# An antibody Fv against a DUF4936 domain-containing protein: substitutions across the modelled interface

## The target and its site

The target is a DUF4936 domain-containing protein from *Pigmentiphaga litoralis*; the name marks a domain of unknown function. The sequence used may be one domain of the protein.

Target sequence: MSVSSHLYVYYKLADADQAAARLLAFQVLDAGKPWCDRTALQRRPELRDGVSTWMETYENVWDIGALEHAINAAAISSGLSARLASPRHAEIFEDIPVSLDFGSIE

The binder is an antibody Fv, a heavy-chain variable domain (HC) paired with a light-chain one (LC). Residues are numbered sequentially along each chain as shown, not by an antibody scheme.

Starting design: VH: EVHLVESGGALVKPGGSLKLSCAASGFTLSKSMNSWVRQTPDKRLEWVATIINNENYTYYPDSVKGQFTISRDNAKNTLYLQMSSLKSEDTAMYYCSIRTRSNDDYWGQGTSVTVSS VL: DVLMTQTPLSLPVSLGDQASISCKSSQSLLSPSGTNEVEWYLQKPGQSPKLLVYKDNNRASGVPDRFSGSGSGTDFTLKISRVEAEDLGTYYCFQHLYPSWAFGGGTKLEIK

In silico complex, binder last:
């Protein structure tokens, strides 16, 4: 049975910080690239009380611990963490298999 | 059926070099995290190198950084460890291991390296 | 570097006993996503190490349910509910949250 894991990291930042944060967030994604197949940076389309919510996506992770260490170190060293209006929140998701031939979830 | 077979272990003098091989069958090495782990005579285990991804990202502990080089030949499905400037502390059984993203774990039987005058 | 300290170094048991093996890390192994990045391996006499338990209490394929992992942060325990002869060997914990990934020093499970 083979199941892929994905890591999602989200946080909030003020509208005024979005331009600078974009460049720093891509440095964080670059630090994560060795440990997964695909990275992406996304945000909610609307501001709420002057705050935007961004999400880093890391798909098909090789080693969750190594990935999280690399991206958290980069978030600090790039200066991204210092610009955020919230902590970085991280959540792991696994694929739900589309075929019963693989024995299923659990 | 997955098999990992290490080879190339030998008796070498201090300062010498040695290249270890790990031939894999039943699995494609580039689809897993590949590592070398050594076991010293006192039975302690020490991770010494990892290679991942088709882009050949490599990782080493400080103790062997600049001394050991992990590499992979995907056409031969073979993992290598190039060791240089060998010291008595490098005497160990060297295992290759793989770990899949679904946490399947496979180890070879090891190849013995002895560094002695 | 993260130090991994296992106790005891040797654990004599009778078959059927419960066994507990401790591993302490010098830094928390709890990841930001809420999992502990510690694993347990068994090396039976004359064999290579084999993965038993990963990420808290996930048993590797073919590992019986008498093996369980517990703990969080810096203190981790591997328990064997009823020791069988096939369980004898040396147990190692391993952390892979912080580079230089590290094994503990080992605990030899042996017959009294």
């Amino acid at each position: 049975m083979s199941v892929s894991s994905h890591l999602y990291v989200y946080y909030k930042l003020a509208d005024a910080d979005q331009a600078a944060a974009r460049l720093l967030a891509f440095q964080v994604l670059d630090a994560g690239k060795p440990w997964c197949d695909r990275t992406a940076l996304q945000r909610r389309p609307e501001l709420r009380d002057g705050v935007s919510t961004w999400m880093e996506t890391y798909e098909n992770v090789w080693d969750i611990g190594a990935l999280e260490h690399a991206i958290n170190a980069a978030a600090i060293s790039s200066g991204l963490s210092a610009r955020l209006a919230s902590p970085r929140h991280a959540e792991i998701f696994e694929d739900i298999p589309v075929s019963l031939d693989f024995g299923s979830i659990e | 059926e997955v098999h990992l077979v290490e080879s190339g272990g030998a008796l070498v003098k201090p300062g010498g070099s040695l290249k270890l091989s790990c031939a894999a069958s039943g699995f494609t090495l580039s689809k897993s995290m590949n590592s070398w782990v050594r076991q010293t005579p006192d039975k302690r285990l020490e991770w010494v190198a990892t290679i991942i991804n088709n882009e050949n990202y490599t990782y080493y502990p400080d103790s062997v950084k600049g001394q050991f080089t992990i590499s992979r030949d995907n056409a031969k499905n073979t993992l290598y460890l190039q060791m240089s400037s060998l010291k008595s502390e490098d005497t160990a059984m060297y295992y290759c291991s793989i770990r899949t993203r679904s946490n399947d774990d496979y180890w070879g039987q090891g190849t013995s390296v002895t560094v002695s005058s | 570097d993260v130090l991994m300290t296992q106790t005891p170094l040797s654990l004599p048991v009778s078959l059927g006993d419960q066994a507990s093996i401790s591993c302490k890390s010098s830094q928390s192994l709890l990841s930001p996503s809420g999992t502990n990045e510690v694993e347990w391996y068994l090396q039976k006499p004359g064999q290579s190490p084999k993965l038993l338990v990963y990420k808290d209490n996930n048993r590797a394929s073919g590992v019986p349910d008498r093996f369980s992992g517990s703990g969080s942060g810096t203190d981790f325990t591997l328990k064997i509910s009823r020791v069988e002869a096939e369980d004898l060997g040396t147990y190692y914990c391993f952390q892979h949250l912080y580079p230089s990934w590290a094994f503990g020093g080992g605990t030899k499970l042996e017959i009294k």

Structures and outcomes alike were computed, not measured: each binding verdict was derived from the interface of a predicted structure.

In the starting model, the heavy chain covered the target's Pro34, Trp35 and Trp62, with HC Arg101 forming a salt bridge to the target's Asp37. The light chain lay over a helical stretch containing the target's Gly65, Glu68 and His69, and reached the neighboring strand at Ala90 and Ile92. The site is therefore mixed, with exposed aromatic and apolar surface interrupted by the acids Asp37, Asp63 and Glu68.

Each variant was compared with the parent sequence, meaning the best design up to that point. A variant predicted to be better became the new parent; otherwise the parent was retained.

## CDR-L1 at Gly65 and Glu68

The first variant carried LC E37K. In the parent sequence, LC Glu37 lay against the target's Gly65, with its negative charge close to the target's Asp63 and Glu68. Once E37K was made, the interaction with the target was predicted to be severely undermined, and the parent was retained. Lys37 had no reliably modelled position. Opposite charge should have suited the two acids, so charge alone does not explain the result.

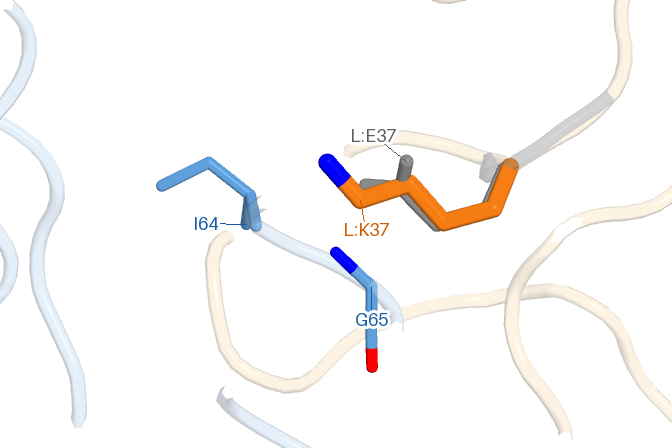
Close-up of LC E37K, with the old side chain gray, the new one orange and the target's Ile64 and Gly65 blue. The close-ups each come from a single predicted structure, whose polar contacts are dashed; the text goes by what most predictions agree on, which may be fewer bonds.

The next variant carried LC E37H at the same position, replacing the same acidic side chain. In this binder, E37H was predicted to boost binding, and it became the parent sequence. His37 lay against the target's Ile64 and Gly65. Removing a negative charge from beside Asp63 and Glu68 probably helped. Elsewhere, HC Met33 gained contact with the target's Asp63.

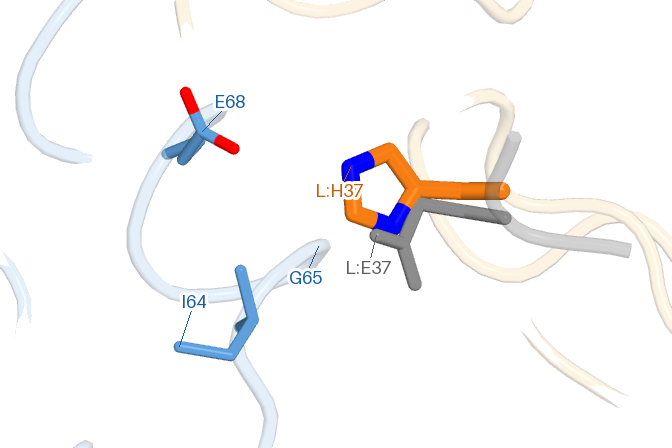
Close-up of LC E37H near the target's Ile64, Gly65 and Glu68.

## The heavy-chain loops and CDR-L3

A paired variant, HC I52R/R101V, changed CDR-H2 and CDR-H3. HC Ile52 had rested on the target's Pro34 and Trp35. HC Arg101 had paired with Asp37, hydrogen-bonded through its side chain to the backbone of Asn60, and covered Trp62. Binding was assessed for the pair, which was predicted to bind far less strongly than the parent sequence, so neither substitution was kept. Arg52 formed its own salt bridge with the target's Asp37, but Val101 kept only the Trp62 contact and the whole pose shifted. Moving the positive charge from one loop to another apparently did not compensate for what was lost, though the pair does not show which change mattered more.

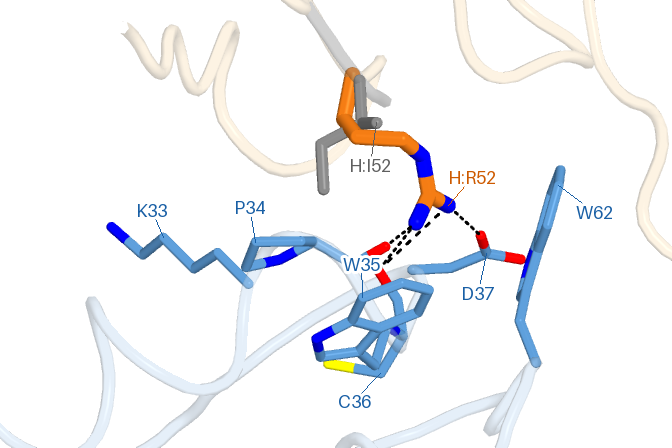
Close-up of HC I52R with the target's Lys33, Pro34, Trp35, Cys36, Asp37 and Trp62.

LC Y98S altered CDR-L3, where Tyr98 had lain against the target's His69. The substitution appeared detrimental to predicted binding, by a plain margin, and was not carried forward. Ser98 made only slight contact with His69, and LC Ser33 lost its contact with the target's Ala90. The likely reason is the loss of a large aromatic surface over His69.

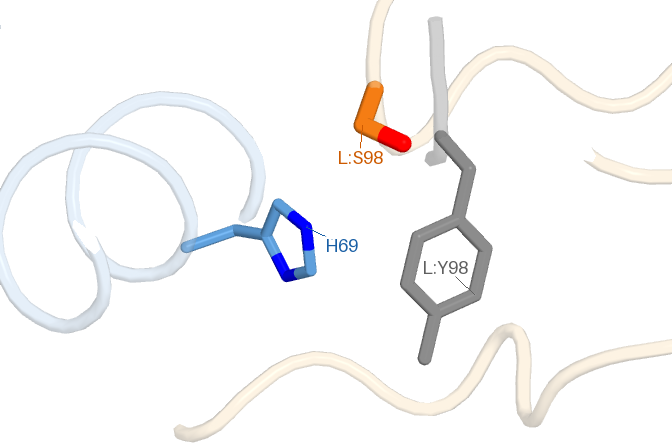
Close-up of LC Y98S beside the target's His69.

HC S32T/Y59V paired a change in CDR-H1 with one in CDR-H2. HC Ser32 had been only marginally near the target's Trp62, whereas HC Tyr59 had covered Trp35. As for its effect, S32T/Y59V was predicted to hurt binding badly, and the parent was retained. Thr32 stayed as marginal as Ser32, while Val59 had no steady contact with the target. Losing the aromatic ring at position 59 is the likelier cause, but the two changes were not separated.

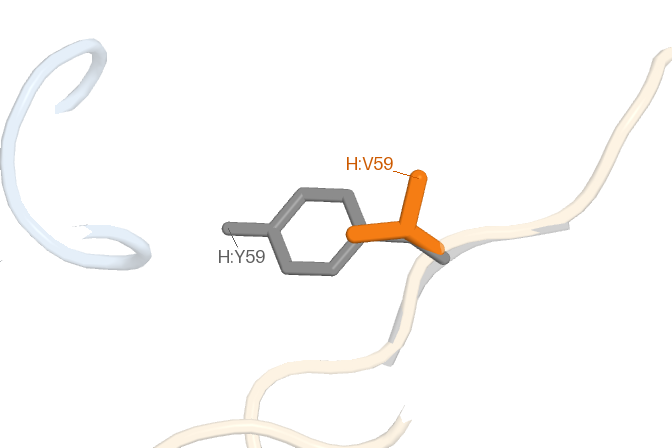
Close-up of HC Y59V, with no target residue close enough to be drawn.

HC R101L/LC H96F changed both chains. HC Arg101 held the contacts with Asp37, Asn60 and Trp62 described above, and LC His96 hydrogen-bonded to the target's Asp63. The variant's engagement with the target likely faded, by a large predicted margin, and the parent stayed in place. Neither Leu101 nor Phe96 was placed with confidence. Both substitutions replaced a polar side chain facing an acid with an apolar one, which may explain the loss, although their shares cannot be divided.

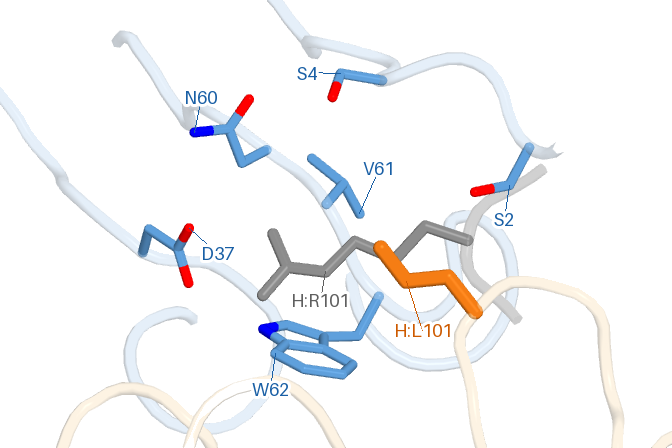
Close-up of HC R101L near the target's Ser2, Ser4, Asp37, Asn60, Val61 and Trp62.

## CDR-L1 along the helix and strand, with CDR-H1

LC S33E returned to CDR-L1. Ser33 had hydrogen-bonded to the target's Glu68 through both its backbone and its side chain, while resting against Ala90 and Ile92. Once S33E was made, the interaction with the target was predicted to be severely undermined, and Ser33 was retained. The model gave Glu33 no dependable placement. A second acid beside Glu68 would be expected to repel it, and Glu is also much bulkier than Ser.

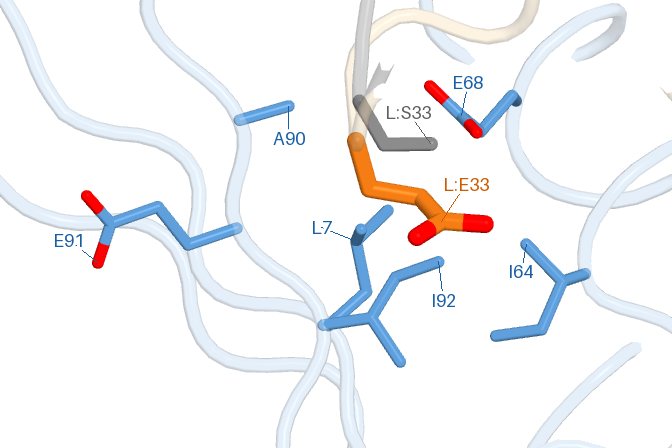
Close-up of LC S33E near the target's Leu7, Ile64, Glu68, Ala90, Glu91 and Ile92.

HC N56D/LC T35I joined a CDR-H2 change to one in CDR-L1. HC Asn56 had no steady contact with the target, and LC Thr35 only grazed the target's Ile92. In this binder, N56D/T35I was predicted to boost binding, and both substitutions entered the parent sequence. Asp56 still had no steady contact, whereas Ile35 settled against Ile64 and Ile92. An apolar side chain suits those two isoleucines, so T35I is the easier change to rationalize, but neither was tested alone.

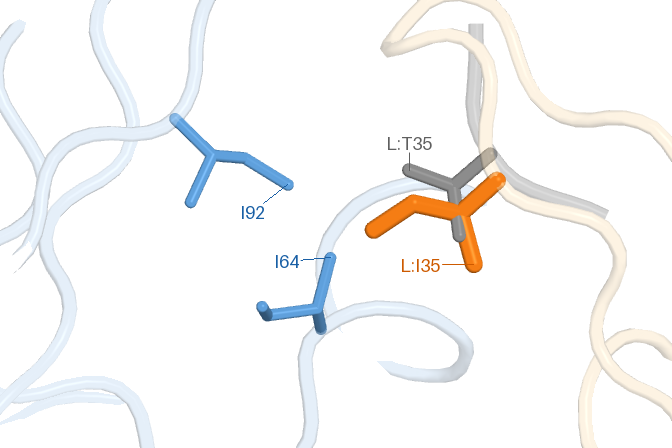
Close-up of LC T35I with the target's Ile64 and Ile92.

HC S30Y placed a large aromatic residue in CDR-H1, where Ser30 had been at the margin of the target's Trp62. Binding was again what was assessed, and the variant was predicted to bind about as strongly as the parent sequence, which was left unchanged. Tyr30 remained just as marginal to Trp62. Extra aromatic surface probably adds little where it does not meet the target.

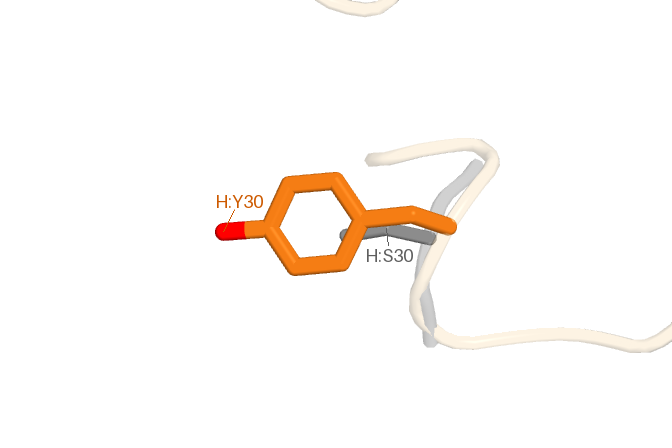
Close-up of HC S30Y, with no target residue close enough to be drawn.

LC P32L/L97F combined CDR-L1 and CDR-L3. LC Pro32 had only light contact with the target's Glu68, Asn72 and Ala90, and LC Leu97 rested on Gly65. The pair appeared beneficial to predicted binding, and both substitutions were carried forward. Leu32 lay against the target's Arg88 and Ala90, while Phe97 spread over Gly65, Glu68 and His69. LC His37 also gained a hydrogen bond to Glu68. Greater apolar and aromatic coverage is a plausible reason, with the credit shared between the two.

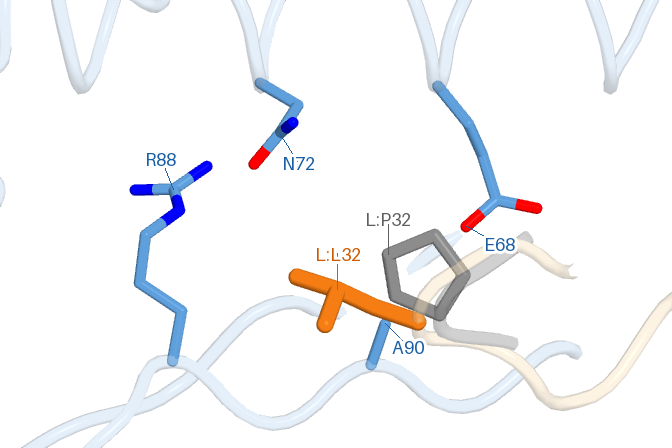
Close-up of LC P32L near the target's Glu68, Asn72, Arg88 and Ala90.

## CDR-H2 beside Lys33 and Pro34, with CDR-H1 and CDR-L3

HC I52N/LC Y98S came next. In the parent sequence, HC Ile52 now covered the target's Trp35 and Trp62, and LC Tyr98 still lay on His69. As for I52N/Y98S, it was predicted to hurt binding badly, and the parent was retained. The Asn52 side chain hydrogen-bonded to the backbone of the target's Lys33, and Ser98 hydrogen-bonded to His69, but the pose shifted. These polar contacts apparently did not replace the apolar and aromatic surface given up, and the two losses remain entangled.

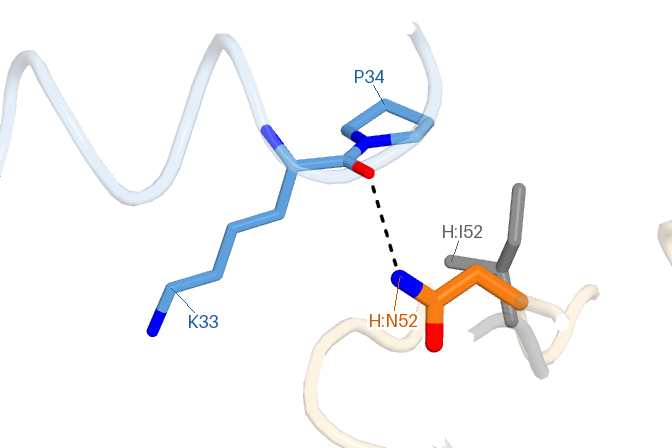
Close-up of HC I52N near the target's Lys33 and Pro34.

HC I52P/Y57S changed two CDR-H2 residues: Ile52, on the target's two tryptophans, and Tyr57, on Pro34. The variant's engagement with the target likely faded, again by a large predicted margin, and neither change was kept. Pro52 made only slight contact with Pro34, Ser57 had no steady contact, and the pose shifted. HC Asn53 also lost its side-chain hydrogen bonds to the backbone of the target's Lys33 and Pro34. Reduced side-chain coverage is the probable reason, without showing which position weighed more.

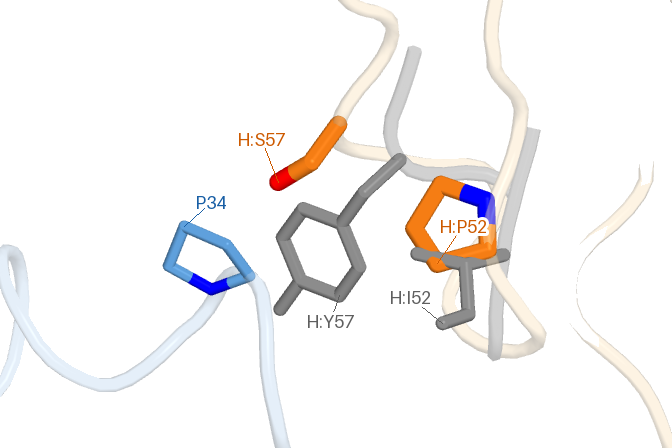
Close-up of HC I52P/Y57S near the target's Pro34.

LC F97W enlarged the aromatic side chain that covered the target's Gly65, Glu68 and His69. Once F97W was made, the interaction with the target was predicted to be undermined, by a plain rather than a large margin, and Phe97 was retained. Trp97 touched the same three residues, while LC His37 lost its hydrogen bond to Glu68. The contacts do not clearly explain the result.

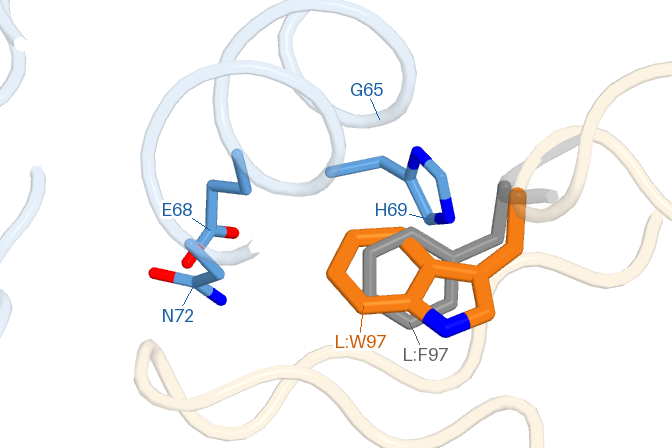
Close-up of LC F97W near the target's Gly65, Glu68, His69 and Asn72.

HC M33V/I52N paired CDR-H1 with CDR-H2. HC Met33 had lain against the target's Asp63, and HC Ile52 against Trp35 and Trp62. In this binder, M33V/I52N was predicted to reduce binding greatly, so the parent was retained. Val33 moved onto Trp62, Asn52 only skimmed Lys33, and the pose shifted, with HC Asn53 now hydrogen-bonded to Asp37. Replacing apolar Ile52 with a polar residue probably contributed, but the share due to M33V is unknown.

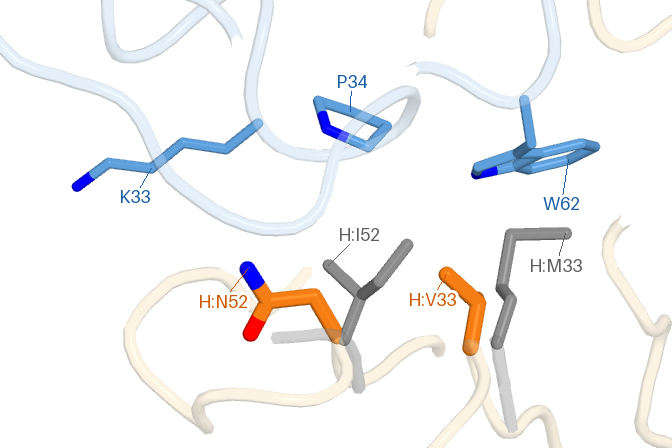
Close-up of HC M33V/I52N near the target's Lys33, Pro34 and Trp62.

## CDR-L3 and CDR-L1 around Glu68 and His69

LC F97M/Y98F altered neighboring CDR-L3 residues: Phe97, over the target's Gly65, Glu68 and His69, and Tyr98, on His69. Binding was assessed for the pair, which was predicted to bind about as strongly as the parent sequence; the parent was not replaced. Met97 kept only Gly65, while Phe98 kept His69. Retaining an aromatic ring at position 98 may have helped preserve the interaction.

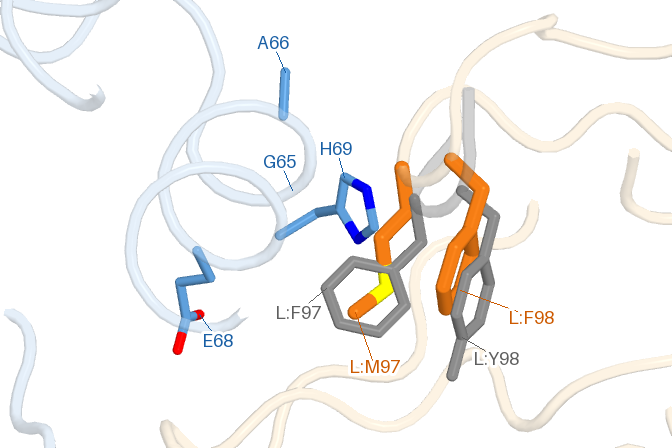
Close-up of LC F97M/Y98F near the target's Gly65, Ala66, Glu68 and His69.

LC S31K/K55E involved CDR-L1 and CDR-L2. Ser31 had hydrogen-bonded to the target's Glu68 and rested against it, while Lys55 had only a slight contact with Ile64. The pair appeared strongly detrimental to predicted binding, and the parent was retained. Lys31 kept little contact with Glu68, and Glu55 stayed marginal at Ile64. Lysine's charge should have suited Glu68, so simple charge matching does not account for the result.

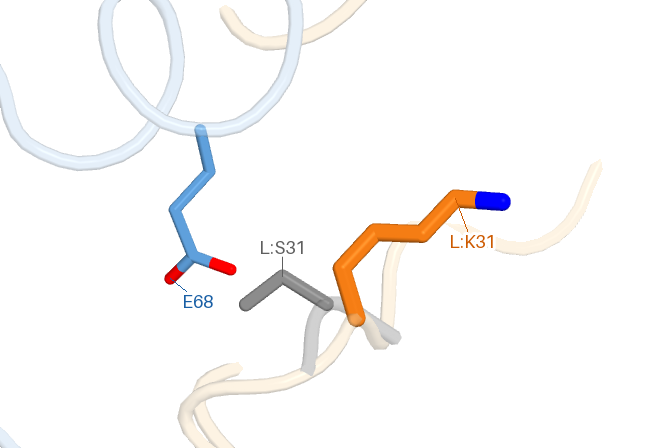
Close-up of LC S31K beside the target's Glu68.

LC L32E/F97M replaced Leu32, which had covered the target's Arg88 and Ala90, together with Phe97. As for L32E/F97M, it was predicted to hurt binding plainly, and neither substitution was adopted. Glu32 lost both of those contacts and hydrogen-bonded through its backbone to the target's Glu68; Met97 again kept only Gly65. Placing an acid near Glu68 is a plausible cause, though the variant does not isolate it.

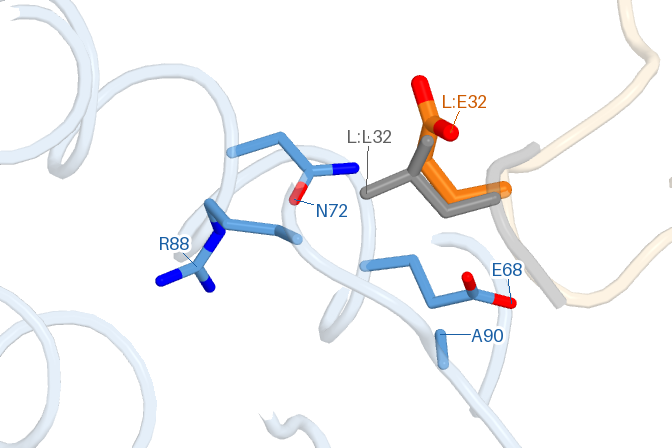
Close-up of LC L32E near the target's Glu68, Asn72, Arg88 and Ala90.

The overall best was the parent sequence carrying LC E37H, HC N56D/LC T35I and LC P32L/L97F. It was predicted to bind far more strongly than the starting design, with a confidently modelled interface.

Final design: VH: EVHLVESGGALVKPGGSLKLSCAASGFTLSKSMNSWVRQTPDKRLEWVATIINNEDYTYYPDSVKGQFTISRDNAKNTLYLQMSSLKSEDTAMYYCSIRTRSNDDYWGQGTSVTVSS VL: DVLMTQTPLSLPVSLGDQASISCKSSQSLLSLSGINHVEWYLQKPGQSPKLLVYKDNNRASGVPDRFSGSGSGTDFTLKISRVEAEDLGTYYCFQHFYPSWAFGGGTKLEIK

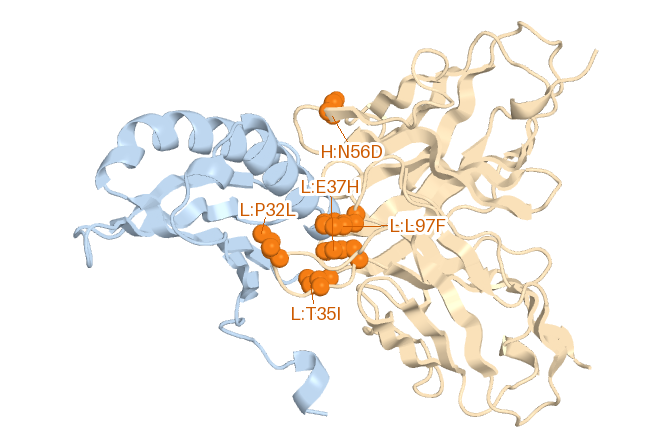
The whole final complex, with the target pale blue, the binder pale orange and the side chains that differ from the start shown as orange spheres.

## What this target wants from a binder

On the heavy chain, the predictions favor an apolar residue at position 52 against the target's Trp35 and Trp62. Arg, Asn and Pro there all came with large predicted losses, though always alongside another substitution. They also favor Arg101, which meets Asp37, Asn60 and Trp62; Val and Leu fared badly, again only in pairs. Tyr57 and Tyr59 supply aromatic cover for Pro34 and Trp35, with the same caveat. Position 30 appears tolerant, since it hardly meets the target.

On the light chain, the clearest evidence comes from single substitutions. The predictions favor His over Glu or Lys at position 37, small Ser over Glu at 33, and Tyr over Ser at 98. Phe at 98 also seemed acceptable when paired with Met97. Position 97 suits Phe better than Trp, while Met gave mixed results in pairs. Leu32 and Ile35 offer apolar contact with the strand, but each arrived with a partner. His96 and Ser31 are best kept on present evidence, although their replacements were never tested alone.

The main thing to avoid is added negative charge beside Glu68. Adding lysine is not a dependable remedy: it fared badly at LC position 37, and at position 31 in a pair. The predictions favor compact polar residues close to Glu68, surrounded by well-fitted apolar and aromatic side chains.